# A nanobody against a Mos1 transposase HTH domain

The target is the Mos1 transposase HTH domain-containing protein of *Aromia moschata*, possibly a single domain of it.

Target sequence: MLSVQMKQRVNLKFLVKLGKNFSEVYAMLKEVYGNECLSRTQVFELFKRFKQGCETTEDDLRPGKHGKNW

Starting nanobody: QVQLVESGGGSVQAGGSLRLSCAASGSISSIDSMAWFRQAPGKGREGVAVIIGGKKSYDAVKGRFTISQDNAKNTLYLQMNSLKPEDTAMYYCAAVKASESSSGGSRYGGVEYWGQGTQVTVSS

The predicted pose of the binder on its target:
């Protein structure tokens, strides 16, 4: 069974792809999910991750932080 | 297994209107959300409007475009009014459904489906 949290994460990613800013994303999720909406902090953290594309290997195109030196 | 087919594109003069349709088939009862995107020549794909969980959302074209969906979720519409040359683009219908066995690069359990696109051309 798919959890309400999983559905919210999927929809959050979709809204980020649509170009919505954080306030818009949180408001839309809150309107749809009400009491079961992810917390504002949780939405913000996920928004930042999806905005930067950190779920893909593209985040690894700029190595040189830690452990991946040239 | 969701198939999306767009229709309703075409050429119009500035100020005109078009209504795009997106017919969904397959396992559509499990679709969580649907949206319209567009891509102009030489530009990135951008979001136009979205319905999340069956509720309307706001569009990027502020009052000129209206997204809607029939009760069965099998057809998504985009009513485009007061069209401008800058609205010229390929318009794509997209749907997303959550899945525990998500593959294809999503780490958050979502599978995206895209239509083939329908061209909208607005001349001045």
């Amino acid at each position: 069974m798919l959890s309400v949290q999983m559905k919210q994460r999927v929809n959050l990613k979709f809204l980020v792809k649509l170009g919505k800013n954080f306030s818009e994303v949180y408001a839309m999720l809150k309107e749809v999910y009400g009491n079961e909406c992810l917390s504002r902090t949780q939405v913000f953290e996920l928004f930042k991750r999806f905005k930067q594309g950190c779920e893909t290997t593209e985040d690894d195109l700029r190595p040189g932080k830690h452990g991946k030196n040239w | 297994q969701v198939q999306l087919v767009e229709s309703g594109g075409g050429s119009v003069q500035a100020g005109g209107s078009l209504r795009l349709s997106c017919a969904a088939s397959g396992s559509i009862s499990s679709i969580d959300s649907m949206a319209w995107f567009r891509q102009a020549p030489g530009k990135g794909r951008e979001g136009v409007a979205v319905i999340i969980g069956g509720k309307k959302s706001y569009d990027a074209v502020k009052g000129r475009f209206t997204i809607s969906q029939d009760n069965a979720k099998n057809t998504l519409y985009l009513q485009m009014n007061s069209l401008k040359p800058e609205d010229t683009a390929m318009y794509y219908c997209a749907a997303v459904k959550a899945s525990e066995s998500s593959s294809g690069g999503s780490r958050y359990g979502g599978v995206e489906y895209w239509g083939q696109g329908t061209q909208v051309t607005v001349s001045s």

Numbering is sequential along each chain and follows no antibody scheme. The site centers on a target helix bearing Val10, Asn11, Phe14, Leu15, Lys17 and Leu18, with Met28 and Val32 nearby. The nanobody covers it with its three CDR loops and framework Phe37. All structures and binding outcomes here are computed, with no measurement behind them. Each design is made from, and compared with, the best so far, called the template.

## CDR2 and the middle of CDR3

The predicted affinity conferred by Ile52Tyr + Lys55Asp + Ser106Glu trails the template's by far. In CDR2, Ile52 lies against target Asn11, Leu15 and Val32, where tyrosine may be too bulky. The variant has no reliable modelled pose, however, and the added negative charges could also matter.

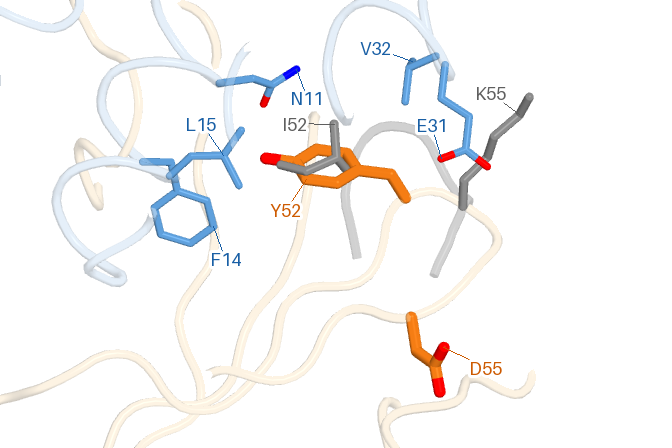
Ile52Tyr and Lys55Asp laid onto the earlier pose near target Asn11, Leu15 and Val32, with old side chains gray, new ones orange and target residues blue. In every panel, a dashed line is a polar contact in that particular model; only those that persist from model to model count as bonds in the text.

With Ser99Ile + Tyr108Phe, the binder is expected to bind about as tightly. Tyr108 in CDR3 hydrogen-bonds to target Arg49 and rests on Arg9, Leu46 and Phe50. Phenylalanine lacks that hydroxyl and, in a shifted pose, meets target Met6 and Arg9. Position 99 stays peripheral, and the template is kept.

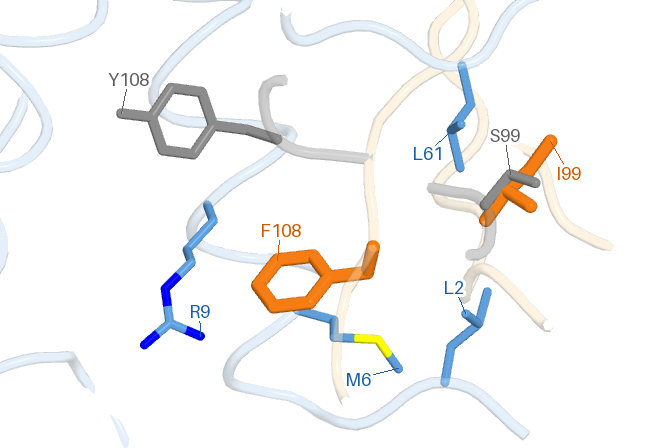
Tyr108Phe and Ser99Ile near target Leu2, Met6 and Arg9, with the old binder laid onto the new pose.

Carrying Ile52Tyr + Tyr108Ala, the binder is probably weaker than the template, and it finds no dependable pose. Tyrosine at 52 again accompanies a loss, but removing the ring at 108 could contribute.

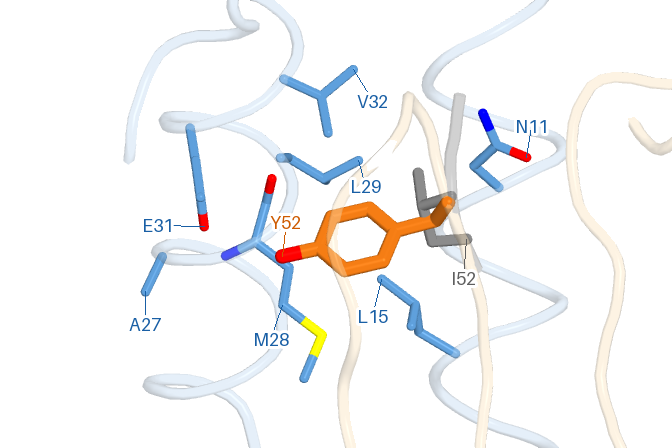
Ile52Tyr laid onto the earlier pose near target Asn11, Leu15, Met28 and Val32.

For Tyr58Phe + Tyr108Phe, predicted binding is essentially unchanged. As the pose shifts, Phe58 in CDR2 keeps target Met28 and adds Glu31, Phe108 rests on target Phe50, and framework Trp114 reaches target Trp70. Neither hydroxyl seems essential here, and the template stays.

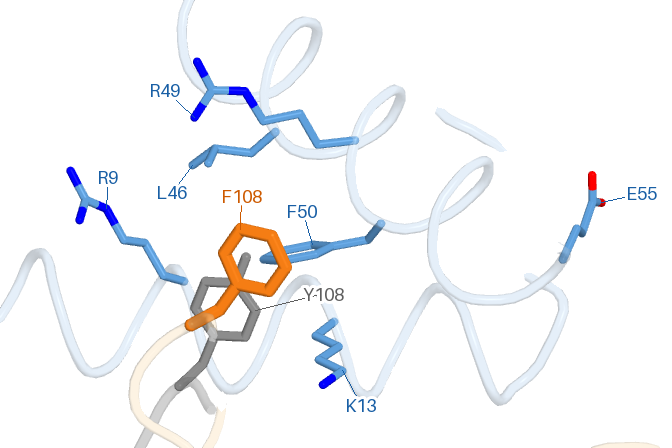
Tyr108Phe near target Arg9, Leu46, Arg49 and Phe50.

The computed affinity with Ser33Arg + Ile52Val + Gly109Phe falls far below the template's. Ser33 in CDR1 hydrogen-bonds to target Asn11 beside Phe14, a space arginine may overfill. Valine shortens the side chain at 52 and phenylalanine restricts the CDR3 backbone, but without a credible pose the causes remain uncertain.

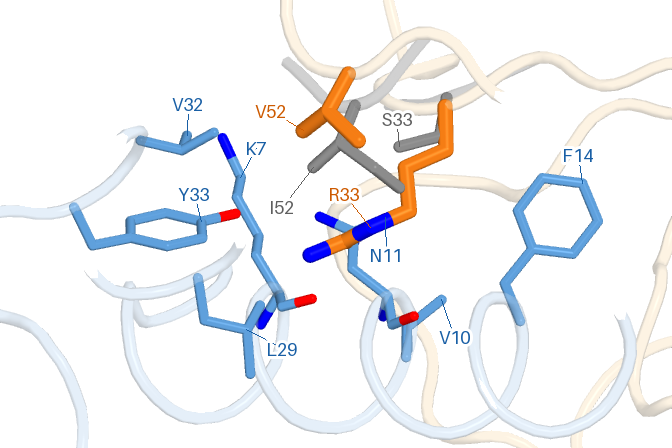
Ser33Arg and Ile52Val laid onto the earlier pose near target Asn11, Phe14 and Val32.

## The flanks of CDR3 and the CDR1 edge

With Glu100Asp + Arg107Pro, the binder should bind about as tightly. The shorter Asp100 loses a hydrogen bond to the backbone of target Met1, and position 107 makes no lasting contact either way. Binder Tyr108 also lets go of target Leu46 and Arg49, so these outlying contacts appear dispensable. The template stands.

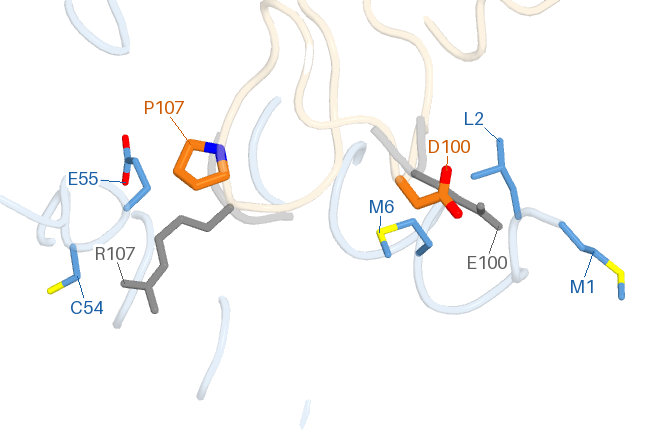
Glu100Asp and Arg107Pro near target Met1, Leu2 and Met6.

Carrying Val111Asn + Glu112Tyr, the binder is probably far stronger, and it becomes the template. Glu112 formed a salt bridge with target Lys17. Tyr112 instead lies along target Val10, Lys13, Phe14 and Lys17, hydrogen-bonds to the Val10 backbone, and pairs its own backbone with that of target Asn69. The pose shifts, taking binder Phe37 off target Phe14 and Lys17 and bringing it and framework Arg45 against target Trp70. Since Asn111 makes no stable contact, the likelier source of the gain is the ring, which can cover both Phe14 and the nonpolar stems of the lysines.

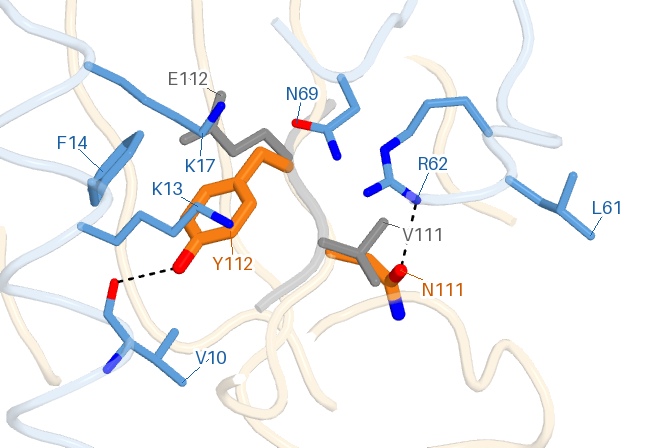
Glu112Tyr and Val111Asn near target Val10, Lys13, Phe14, Lys17 and Asn69, with the old binder laid onto the new pose.

For Asp32His + Ser106Glu, predicted binding is weakened. Asp32 in CDR1 hydrogen-bonds to target Asn11 in this template, whereas histidine only grazes the area. Binder Arg45 also loses a bond to the target Lys17 backbone. Glu106 has no persistent partner, so the lost bonds offer the simpler explanation.

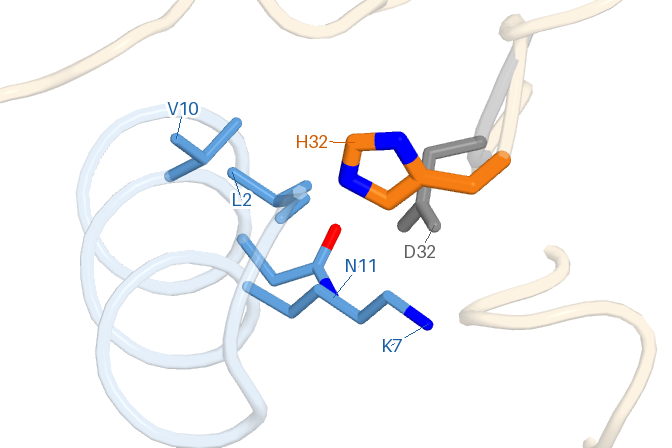
Asp32His near target Lys7, Val10 and Asn11.

The affinity predicted for Ala35Arg + Ala95Thr + Tyr112Leu is far below the template's. The binder adopts a different pose, in which Leu112 merely brushes target Val10 and Thr95 has no steady partner. Ala35 sat against target Phe14 and Leu18; arginine keeps Phe14 and bonds to Asn11 but leaves Leu18. Both crowding at 35 and losing the ring at 112 are plausible causes.

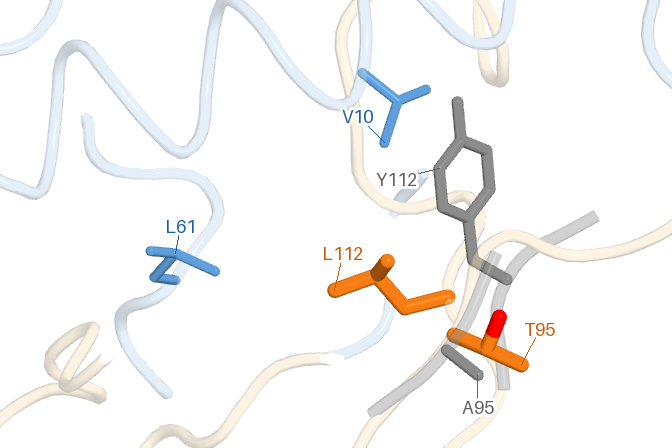
Tyr112Leu and Ala95Thr near target Val10 and Leu61, with the old binder laid onto the new pose.

With Asp32Phe + Ser33Val + Glu100Pro, the binder is expected to bind far less tightly, and no convincing pose emerges. Neither new CDR1 side chain can hydrogen-bond to target Asn11, which may explain the loss, though proline could also distort CDR3.

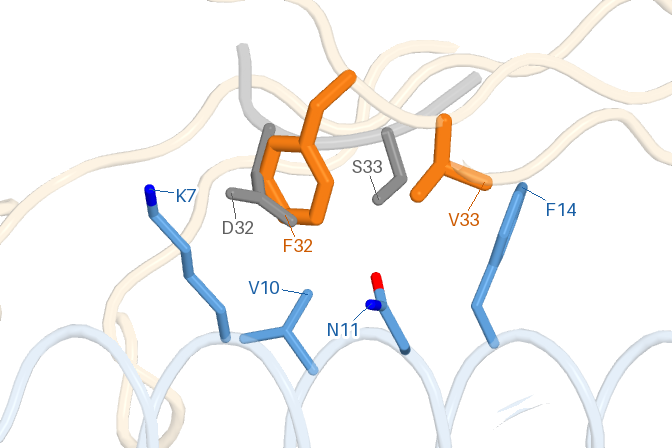
Asp32Phe and Ser33Val near target Lys7, Val10, Asn11 and Phe14.

## CDR2 and CDR3 along the target helices

Carrying Asp32Ala + Ile52Leu + Val96Phe, the binder is probably much weaker. Alanine cannot bond to target Asn11, and phenylalanine may crowd the spot where Val96 meets target Val10 and Phe14. With no trustworthy pose, the conservative swap at 52 cannot be judged.

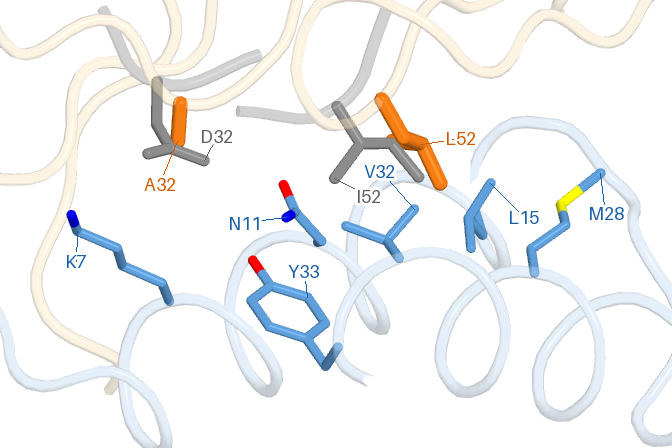
Ile52Leu and Asp32Ala near target Asn11, Leu15, Met28 and Val32.

For Ala98Leu + Glu100Phe + Arg107Pro, predicted binding is improved, and this design becomes the template. Ala98 hardly reached the target, whereas Leu98 nestles against target Lys7 and Val10. Pro107 and binder Ser106 now meet target Ser3, and binder Tyr58 gains target Lys20. Phe100 makes no lasting contact. The added nonpolar packing at 98 is a reasonable explanation, although no design isolates it.

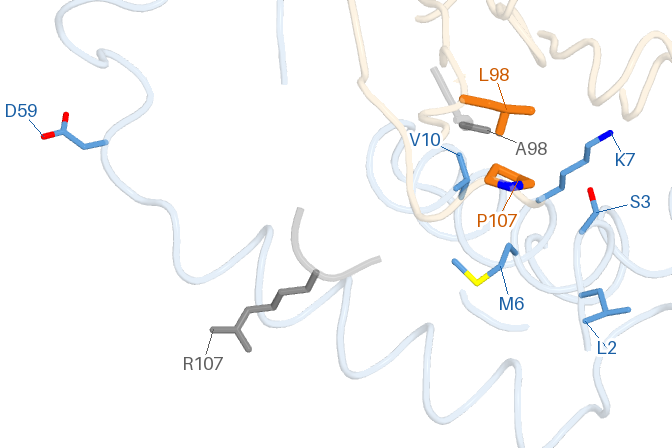
Ala98Leu and Arg107Pro near target Ser3, Lys7 and Val10.

The modelled affinity conferred by Met34Val + Ile52Leu + Tyr112Glu trails the template's by far. Glu112 restores the salt bridge to target Lys17 but gives up the ring's contacts with Val10, Lys13, Phe14 and Trp70. The pose shifts, and binder Asp32 loses target Asn11. Leu52 trades target Leu15 for Met28, while position 34 still only skims target Phe14. The salt bridge seems a poor substitute for the ring.

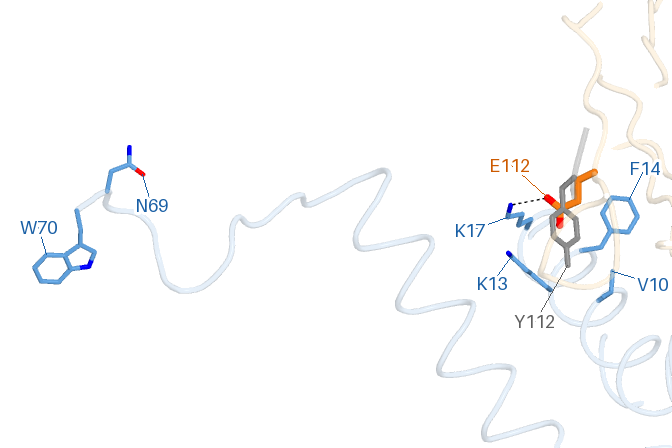
Tyr112Glu near target Val10, Lys13, Phe14, Lys17 and Trp70.

With Leu98Ala + Asn111Val + Tyr112Glu, the binder is expected to bind far less tightly. All three swaps restore starting residues. Ala98 loses target Lys7, Val111 stays marginal, and Glu112 pairs with target Lys17 while keeping Trp70. The shifted pose gains a salt bridge from binder Lys56 to target Glu31 but again breaks the Asp32 bond to target Asn11. Tyr112Glu, shared with the previous design, is the leading suspect.

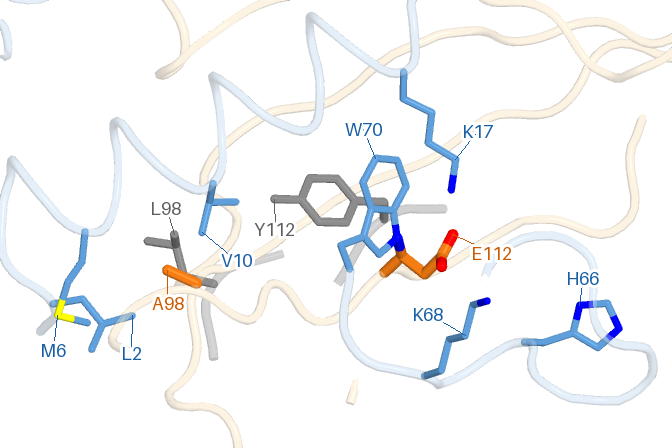
Tyr112Glu and Leu98Ala near target Val10, Lys17 and Trp70.

Carrying Ser33Asp + Ile52Leu + Tyr112Trp, the binder is probably far weaker and has no well-defined pose. Tryptophan is larger than tyrosine and lacks the hydroxyl suited to the target Val10 backbone. Aspartate puts a charge beside target Phe14. Either could be responsible.

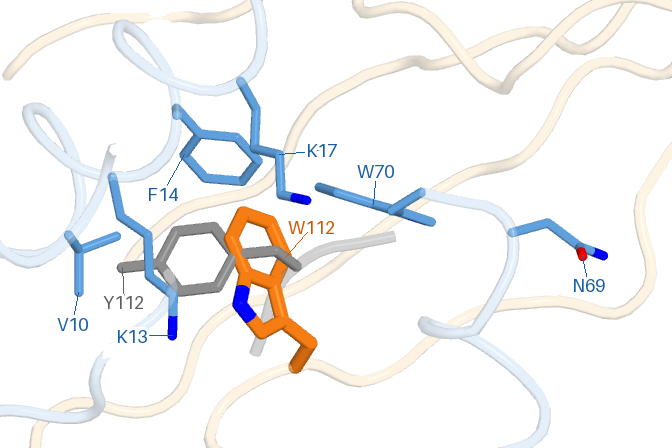
Tyr112Trp near target Val10, Lys13, Phe14, Lys17 and Trp70.

For Met34Val + Ile52Leu + Gly53Ala, predicted binding is improved, and the swaps are kept. Leu52 retains target Asn11, Leu15 and Val32 and adds Met28, apparently filling this largely nonpolar patch better. Ala53 lightly touches target Asn11, Val32 and Tyr33, Val34 stays marginal, and binder Pro107 gains target Lys7. Credit cannot be divided, but the earlier losses involving Ile52Leu more likely came from the accompanying swaps.

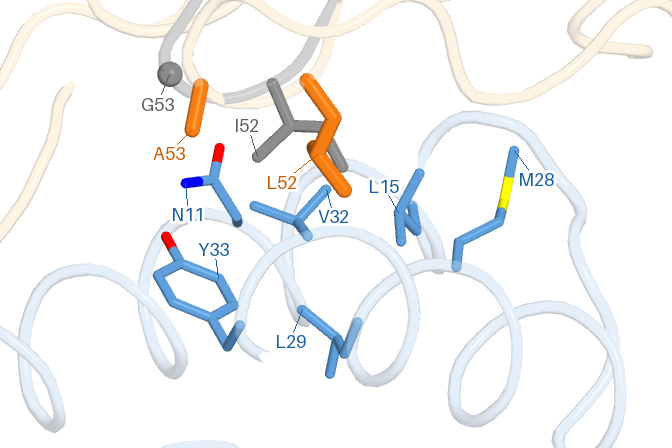
Ile52Leu and Gly53Ala near target Asn11, Leu15, Met28, Val32 and Tyr33.

## What the target wants

This last design is the best overall, with a confidently modelled interface and far stronger predicted binding than the starting nanobody. It carries Met34Val + Ile52Leu + Gly53Ala + Ala98Leu + Glu100Phe + Arg107Pro + Val111Asn + Glu112Tyr.

Final nanobody: QVQLVESGGGSVQAGGSLRLSCAASGSISSIDSVAWFRQAPGKGREGVAVILAGKKSYDAVKGRFTISQDNAKNTLYLQMNSLKPEDTAMYYCAAVKLSFSSSGGSPYGGNYYWGQGTQVTVSS

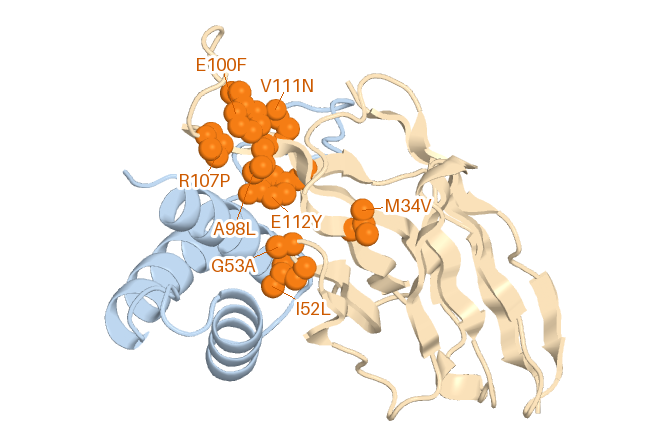
The final complex, with the target pale blue, the binder pale orange and side chains that differ from the start as orange spheres.

The predictions favor a binder that encloses target Phe14 with compact side chains at 33, 35, 94 and 96, and lays Tyr112 across target Val10, Lys13, Phe14 and Lys17. They favor Asp32 and Ser33 as hydrogen-bond partners for target Asn11, and leucines at 52 and 98 for the Leu15–Met28–Val32 patch and the Lys7–Val10 edge. Framework Phe37, Arg45 and Trp114 complete the interface around target Trp70. Positions 99, 100 and 107, and the hydroxyl at 108, appear more forgiving.

The predictions argue against glutamate, leucine or tryptophan at 112, tyrosine at 52, bulky residues at 33, 35 or 96, and the loss of polar partners for target Asn11. Because every design combines swaps, each of these preferences remains an inference.